The target is Peptidase M15 from Fibrobacteraceae, or possibly one domain of it: MLLFFCAICCAEWGPAEVHNLLIKRVQLKTGVYTGKLDAAMDSAGLVVVSEYHKVMGDSYRPTITSANDYGKHARRSKHYENKALDFRISDVPRNKRSQLVASIRQALGKRFNVFWEEKNTANEHLHIELKE

The starting minibinder is: SELEQAKRELKAAIAMLKKAIDQLKKVVKKQDPSKSQKKRAKELIKKGKKHIKFVENNKIDSVKDLKAAKDEAEFLTVLIPHLIAQILQ

The two are predicted to dock like this:
């Protein structure tokens, strides 16, 4: 397949460039640290942004509510491995949240776990994480 | 000049987006992707083509607007390898 050529061309965008694209397209809650995020998570975050746009419009900037926020996650959390991101879902109309979560799960594919955590509470959020 | 550099960078970003779209089209034809993957590919190709048309049919003449157009092209482009990888899995 000729996709090896395309993948090489797309890899010319280094991890820092992809990270900067993500940061421009999201809001960060106070205290969120994304500086050491796994490169796969930067790309995944952009996919998530694209799915939010289908529901919220092209100018919407999803809020990342957690990444590697020292001491805020369970000991074995993917957040401490820089392989997880939490996004605010409470801004999304309630009747569209299930559809959004499903579309994100499909768009990210088998490499990622997607959870709608604390569903139907004040603390609900979208959690995505890279499998190993 | 800063303006001419921004124009060159936008031109390069558009060329890359065009190349990425062409590769996605080839993968879709060759690999028989799922319904969901086909839909996502059609949406991404449509958005990419719309942005290319916008850039090529309009005079974008400020550094700020050239950079915004470049950033949008790069955003659309980075989504394509992710989808291709899923189709090939």
């Amino acid at each position: 397949m000729l996709l090896f050529f395309c993948a090489i061309c797309c890899a010319e965008w280094g991890p820092a460039e992809v990270h900067n694209l993500l940061i421009k397209r999201v809001q960060l809650k106070t205290g969120v640290y994304t500086g050491k995020l796994d490169a796969a998570m930067d790309s995944a975050g952009l996919v998530v942004v694209s799915e939010y746009h289908k529901v919220m419009g092209d100018s919407y900037r999803p809020t990342i509510t957690s990444a590697n926020d020292y001491g805020k996650h369970a000991r074995r959390s993917k957040h401490y491995e820089n392989k997880a991101l939490d996004f605010r879902i409470s801004d999304v109309p309630r009747n569209k949240r299930s559809q959004l979560v499903a579309s994100i799960r499909q768009a990210l594919g088998k490499r990622f776990n997607v959870f709608w955590e604390e569903k139907n509470t004040a603390n609900e959020h979208l959690h995505i994480e890279l499998k190993e | 000049s800063e303006l001419e550099q921004a124009k060159r960078e936008l031109k390069a970003a558009i060329a890359m987006l065009k190349k990425a779209i062409d590769q996605l089209k080839k993968v879709v034809k060759k690999q028989d992707p799922s319904k969901s993957q086909k839909k996502r590919a059609k949406e991404l190709i449509k958005k990419g083509k719309k942005h290319i048309k916008f850039v090529e049919n309009n005079k974008i003449d400020s550094v700020k607007d050239l950079k915004a157009a470049k950033d949008e092209a790069e955003f659309l482009t980075v989504l394509i390898p992710h989808l291709i990888a899923q189709i090939l899995q």

All structures and binding changes here come from a computational model that assesses predicted interfaces, not from measurement.

Binder E43 forms a salt bridge with target K54, and binder F75 rests against target R25, L46, V49, S50 and H53. What do E43K and F75I do together?

Result: The calculation strongly disfavors this variant and finds no reliable binding pose. Placing lysine near lysine and removing the aromatic ring could each contribute. The starting design remains the incumbent, the best design so far and the basis for the next variant.

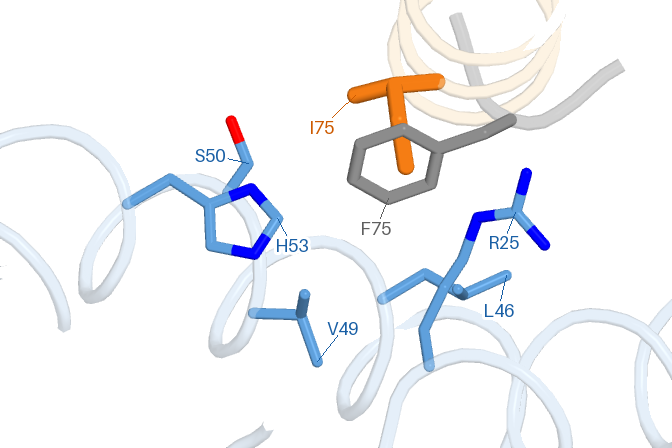
F75I beside target R25, L46, V49, S50 and H53, with the old side chain gray, the new one orange and target residues blue. Throughout, dashed lines are the polar contacts of just the one model drawn; the description keeps to bonds found in a majority of the models.

What if F75L alone replaces the binder's ring on that same target patch?

Result: The edit is predicted to be deleterious. Of the ring's partners, leucine keeps only target L46, which binder L79 no longer touches. New contacts from binder V78 and P81 to target S43 and F5 apparently do not make up for a poorer fit.

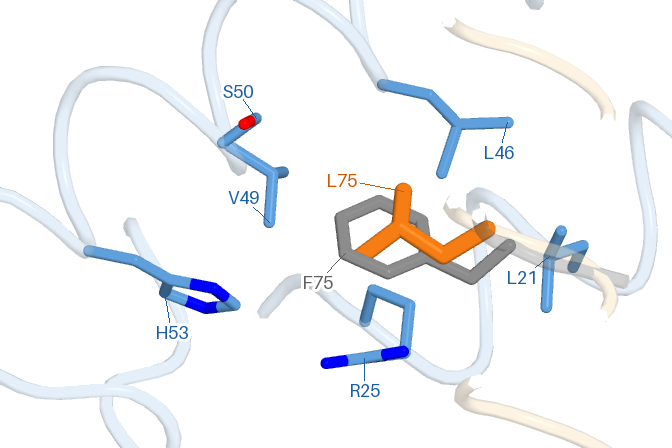
F75L among target R25, L46, V49, S50 and H53.

Binder E72 makes a salt bridge with target R25, part of the patch under binder F75. How does E72H with F75D fare?

Result: The pair is expected to reduce affinity sharply, and the model cannot place the binder with confidence. Losing an ion pair and bringing a charge near hydrophobic side chains are both plausible causes.

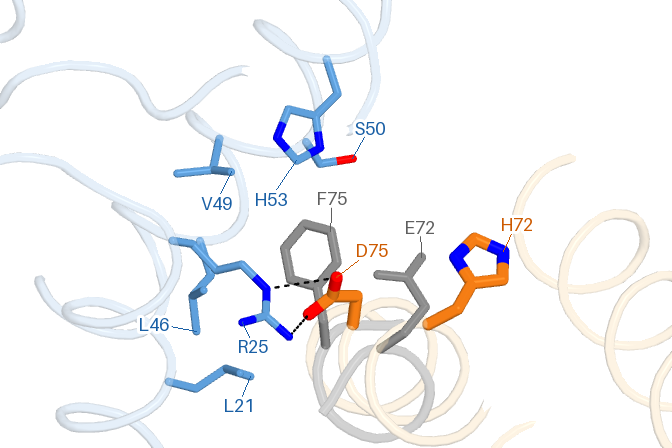
F75D and E72H near target L21, R25, L46 and H53.

Binder M16 only grazes target C9, E12 and W13, while binder I45 has no consistent target partner. What follows from M16Q and I45E?

Result: The variant is predicted to be neutral and is not kept. Glutamine brushes target C9, C10 and A11, and binder E45 stays uninvolved, so there is probably little to gain or lose.

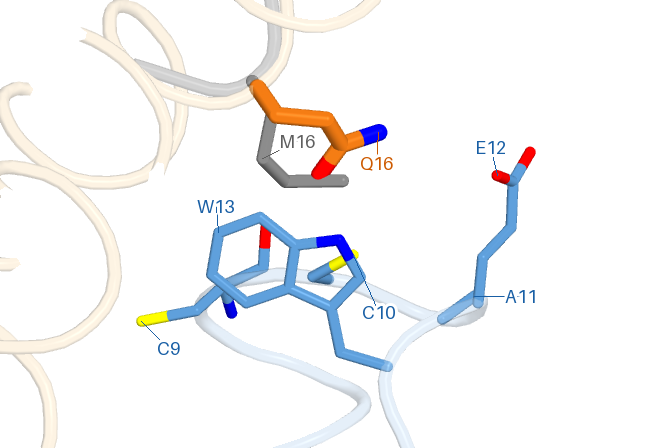
M16Q beside the target stretch from C9 to W13.

Binder E74 lies against target W13 and L21. What is the effect of E74M?

Result: This edit is expected to enhance affinity, and it enters the incumbent. Methionine keeps both partners and adds target E17. A flexible, nonpolar side chain probably suits tryptophan and leucine better than a carboxylate, which is costly to remove from water. The pose also shifts: binder A13 meets target W13, and binder R40 pairs with target E51 while approaching the positive K54. Binder D71 loses a backbone hydrogen bond to target R25, and binder L79 leaves target L46.

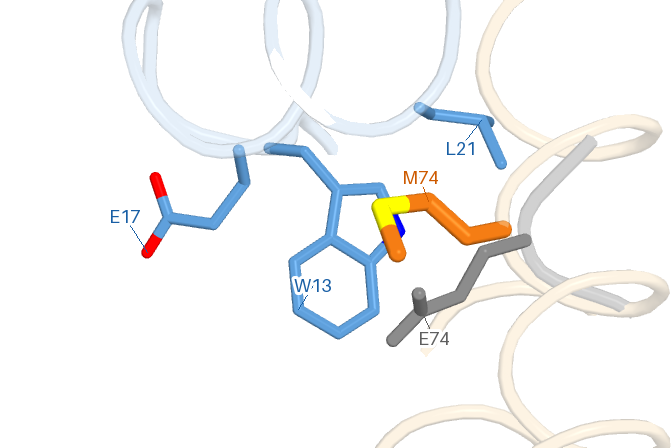
E74M with target W13, E17 and L21.

Binder D71 touches target L21 and forms a salt bridge with K24, while binder Q89 skims target K110 and R111. What happens with D71N and Q89R?

Result: The combination is predicted to be strongly deleterious. Asparagine trades the salt bridge for a hydrogen bond to target R25, and the new arginine presses against target R111. Repulsion between the arginines is a plausible cost, though neither edit is tested alone.

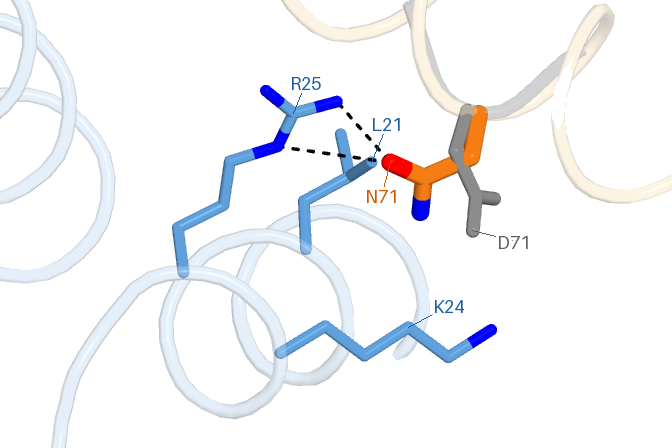
D71N with target L21, K24 and R25.

Binder D71, with its bridge to target K24, shares target L21 with binder M74, which also meets target W13 and E17. How do D71Y and M74L compare with the incumbent?

Result: They are heavily disfavored by the calculation. Tyrosine lies against target L21 and K24 without an ion pair, and leucine touches only target W13. Branched leucine may lack methionine's reach, but the bulky tyrosine could also be responsible.

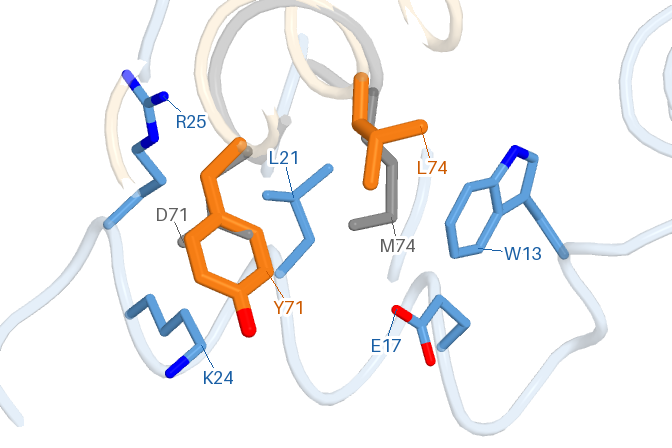
M74L and D71Y facing target W13, E17, L21, K24 and R25.

Binder R40 pairs with target E51, hydrogen bonds to the S103 backbone, touches A107 and sits near K54. Binder E72 pairs with target R25. What do R40Q and E72R bring?

Result: A large reduction in affinity is expected. Glutamine keeps only target A107, and binder R72 makes just glancing contact with target R25 and D58. The loss of charge pairing at either site or both is a likely explanation.

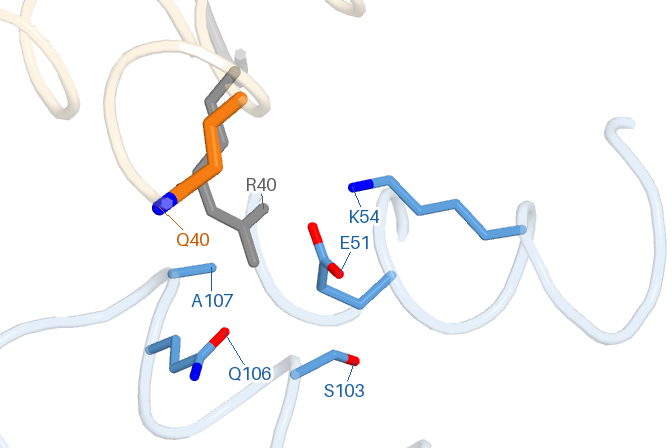
R40Q near target E51, K54, S103, Q106 and A107.

Suppose R40Y replaces the binder arginine spanning target E51, S103 and A107, and M74T replaces the methionine on target W13, E17 and L21. What is predicted?

Result: The variant is predicted to be highly deleterious. Tyrosine hardly engages target S50, E51 and K54, while threonine retains only target L21. Both sites lose contacts, so the cost may be shared.

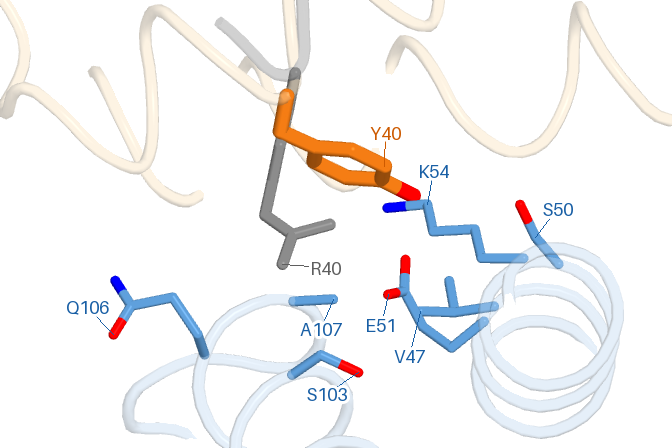
R40Y near target S50, E51, K54, S103 and A107.

Binder M16 now rests on target E12 and W13, and binder Q86 hydrogen bonds to the backbone of target A107. What comes of M16Q with Q86N?

Result: The calculation treats the pair as neutral, and the incumbent stays. Binder Q16 keeps target W13 but not E12, and binder A13 slips off that tryptophan. Asparagine preserves the backbone bond, which may help explain the similar outcome.

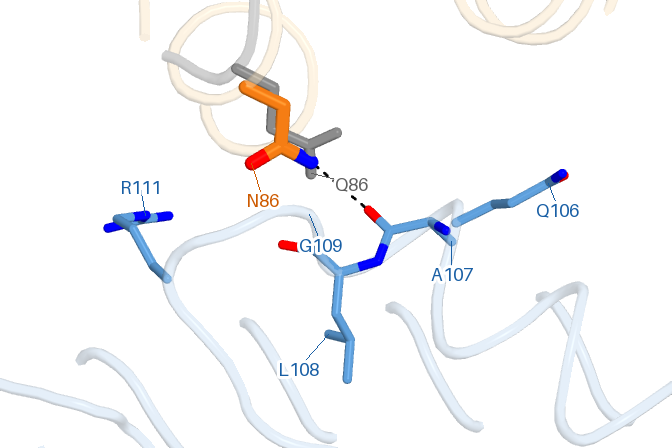
Q86N beside target Q106, A107, L108, G109 and R111.

What does M16R do alone, where the binder's methionine meets target E12 and W13?

Result: Affinity is expected to stay about the same, and the edit is not adopted. Arginine lies against target W13 without forming a salt bridge to E12, so its charge seems to add little.

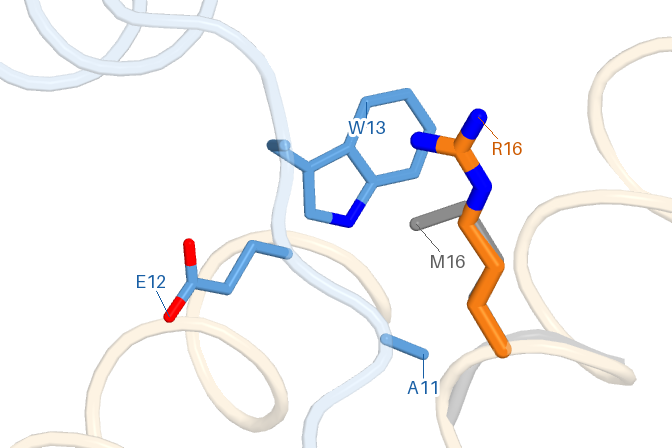
M16R with target A11, E12 and W13.

Binder R40 contacts target E51, S103 and A107. How does R40K, which retains the positive charge, fare?

Result: It is disfavored by the calculation. Lysine exchanges those partners for a hydrogen bond to target Q106, and the pose shifts. Binder S36 loses its own bond to target Q106, and binder E43 its bridge to target K54. Arginine's longer reach and broad guanidinium group may matter beyond charge alone.

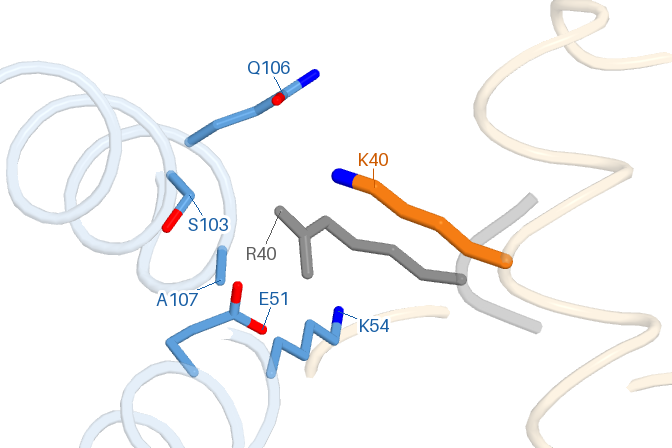
R40K among target E51, K54, S103, Q106 and A107.

Binder D71 sits on target L21 and pairs with K24. What happens when D71L removes its charge?

Result: The edit is predicted to be neutral and is left out. Leucine touches both target residues, while binder M74 loses target L21. Nonpolar contact may offset the missing salt bridge. Losing that bridge is therefore unlikely to be the whole explanation for the earlier variants carrying D71N or D71Y.

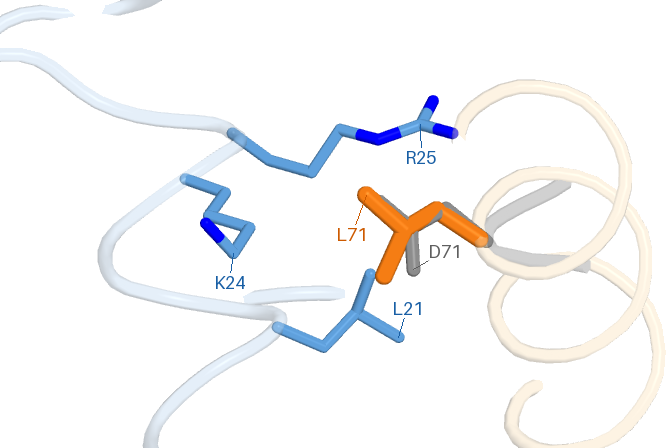
D71L with target L21, K24 and R25.

Binder Q86 hydrogen bonds to the backbone of target A107. What does Q86N do by itself?

Result: It is predicted to be beneficial and joins E74M in the incumbent. The shorter amide keeps the backbone bond, and binder R40 gains a hydrogen bond to target Q106. Asparagine may make the same interaction with less flexibility to give up. Its earlier neutral pairing suggests that M16Q masks the benefit.

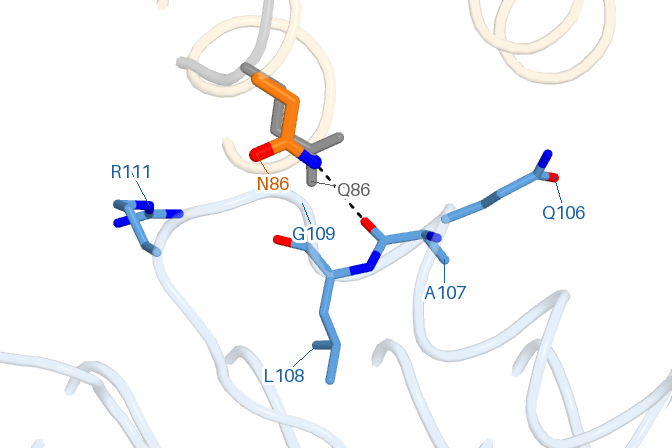
Q86N alongside target Q106, A107, L108, G109 and R111.

Binder R40 now reaches target Q106 as well as E51, S103 and A107. What does R40K do in this setting?

Result: The edit is expected to reduce affinity again. Lysine loses those partners yet remains near the positive target K54, whose salt bridge with binder E43 disappears. The repeated outcome supports a preference for arginine's geometry.

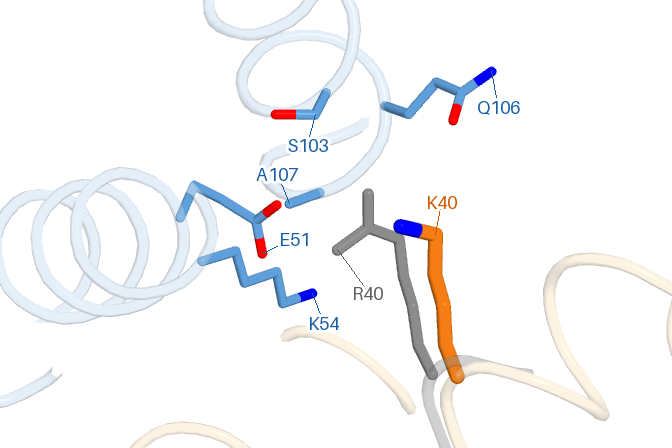
R40K beside target E51, K54, S103, Q106 and A107.

Binder M16 lies on target E12 and W13, and binder P81 on target C10. What is the effect of M16R with P81K?

Result: The calculation favors the pair, and both edits pass into the incumbent. Arginine keeps target W13 and hydrogen bonds to the A11 backbone, while lysine forms a salt bridge with target E12. Binder R40 gives up its hydrogen bonds to target S103 and Q106. The new ion pair and the removal of a proline from a helix are plausible benefits. M16R alone is neutral on an earlier incumbent, but P81K is never tested alone, so the edits may cooperate.

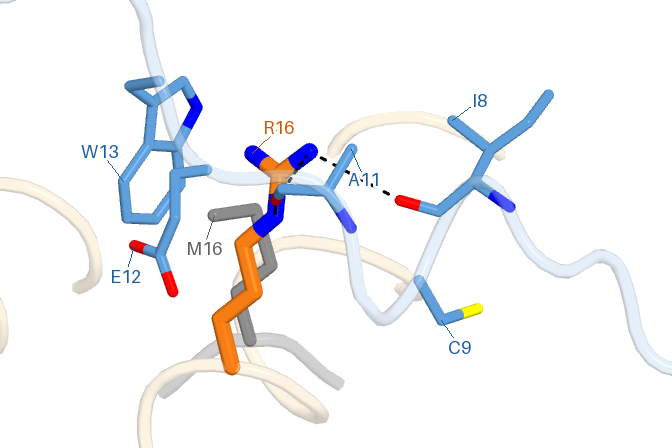
M16R near target I8, C9, A11, E12 and W13.

Binder F75 now covers target R25, L46, S50 and H53. How does F75N fare?

Result: It is predicted to be neutral, so phenylalanine stays. Asparagine touches only target R25, while binder L79 regains target L46. The contacts do not fully explain why this is tolerated when F75L is not, although the edits adopted in between may lessen dependence on the ring.

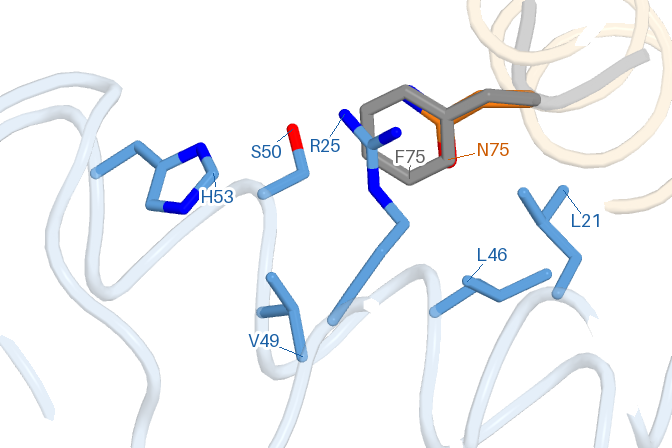
F75N among target R25, L46, S50 and H53.

Binder V78 nestles against target V18, S43 and L46, and binder L79 against target V47 and S50. What do V78I and L79V change?

Result: Expected affinity is essentially unchanged, and neither edit is kept. Isoleucine holds the same partners, whereas the shorter valine loses target V47. Elsewhere, binder K47 gains a salt bridge with target D58, and binder N86 loses a bond to the target L108 backbone. Gains and losses may cancel.

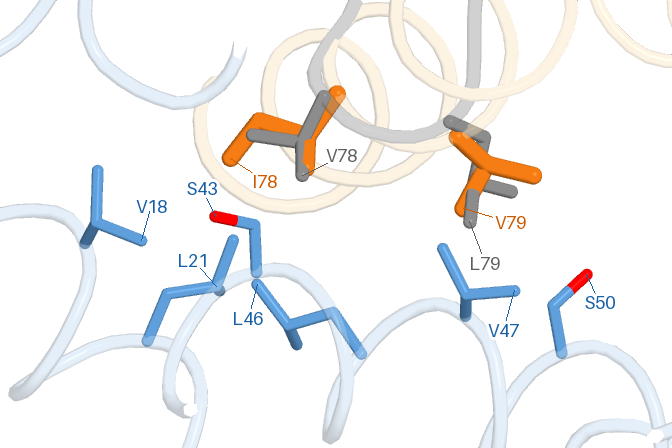
V78I and L79V facing target V18, S43, L46, V47 and S50.

Neither A12 nor F54 of the binder makes lasting contact with the target. What about A12G with F54Y?

Result: The calculation neither favors nor disfavors the variant, and the incumbent stands. The new residues do not engage the target either, which probably explains the outcome.

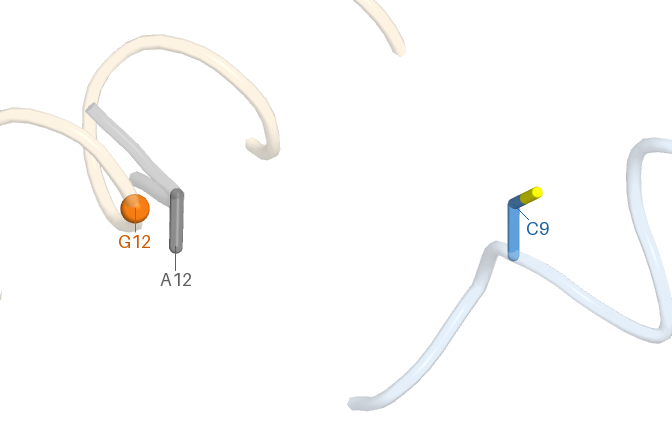
A12G shown with target C9.

The best design overall carries M16R, E74M, P81K and Q86N. It is strongly favored over the start by the calculation, and its interface is predicted with confidence.

Final sequence: SELEQAKRELKAAIARLKKAIDQLKKVVKKQDPSKSQKKRAKELIKKGKKHIKFVENNKIDSVKDLKAAKDEAMFLTVLIKHLIANILQ

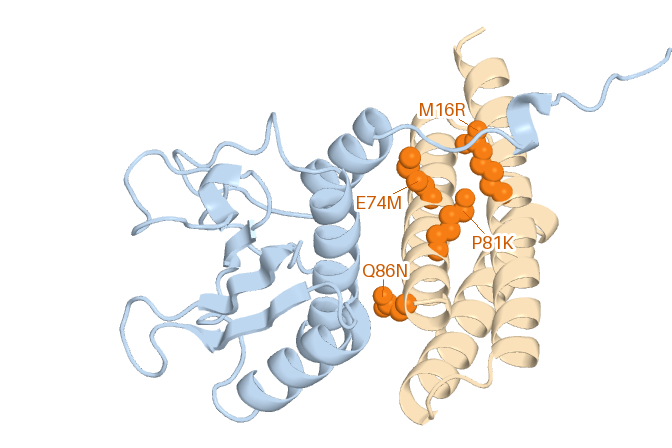
The final complex, with the target pale blue, the binder pale orange and the side chains that differ from the start as orange spheres.

The predictions favor a binder whose third helix presents a largely nonpolar face. Methionine at binder position 74 suits target W13, E17 and L21, while binder F75, V78 and L79 cover the surface around target L46, V47 and S50. Binder H82, never varied, sits against target V47, L108 and F112. Around this face, the calculation favors a short amide at binder position 86 for the target A107 and L108 backbone, arginine at binder position 40, and binder R16 together with K81 for target A11, E12 and W13. Binder E43, D71 and E72 supply acidic partners for target K54, K24 and R25, respectively, although leucine is tolerated at 71.

The predictions argue most directly against lysine at binder position 40 and, in the starting design, leucine at 75, though asparagine is tolerated there later. Evidence from paired edits also cautions against replacing binder M74 with leucine or threonine, or R40 with glutamine or tyrosine, and against putting positive charge at binder positions 43, 72 or 89, where it would face the target's own basic residues.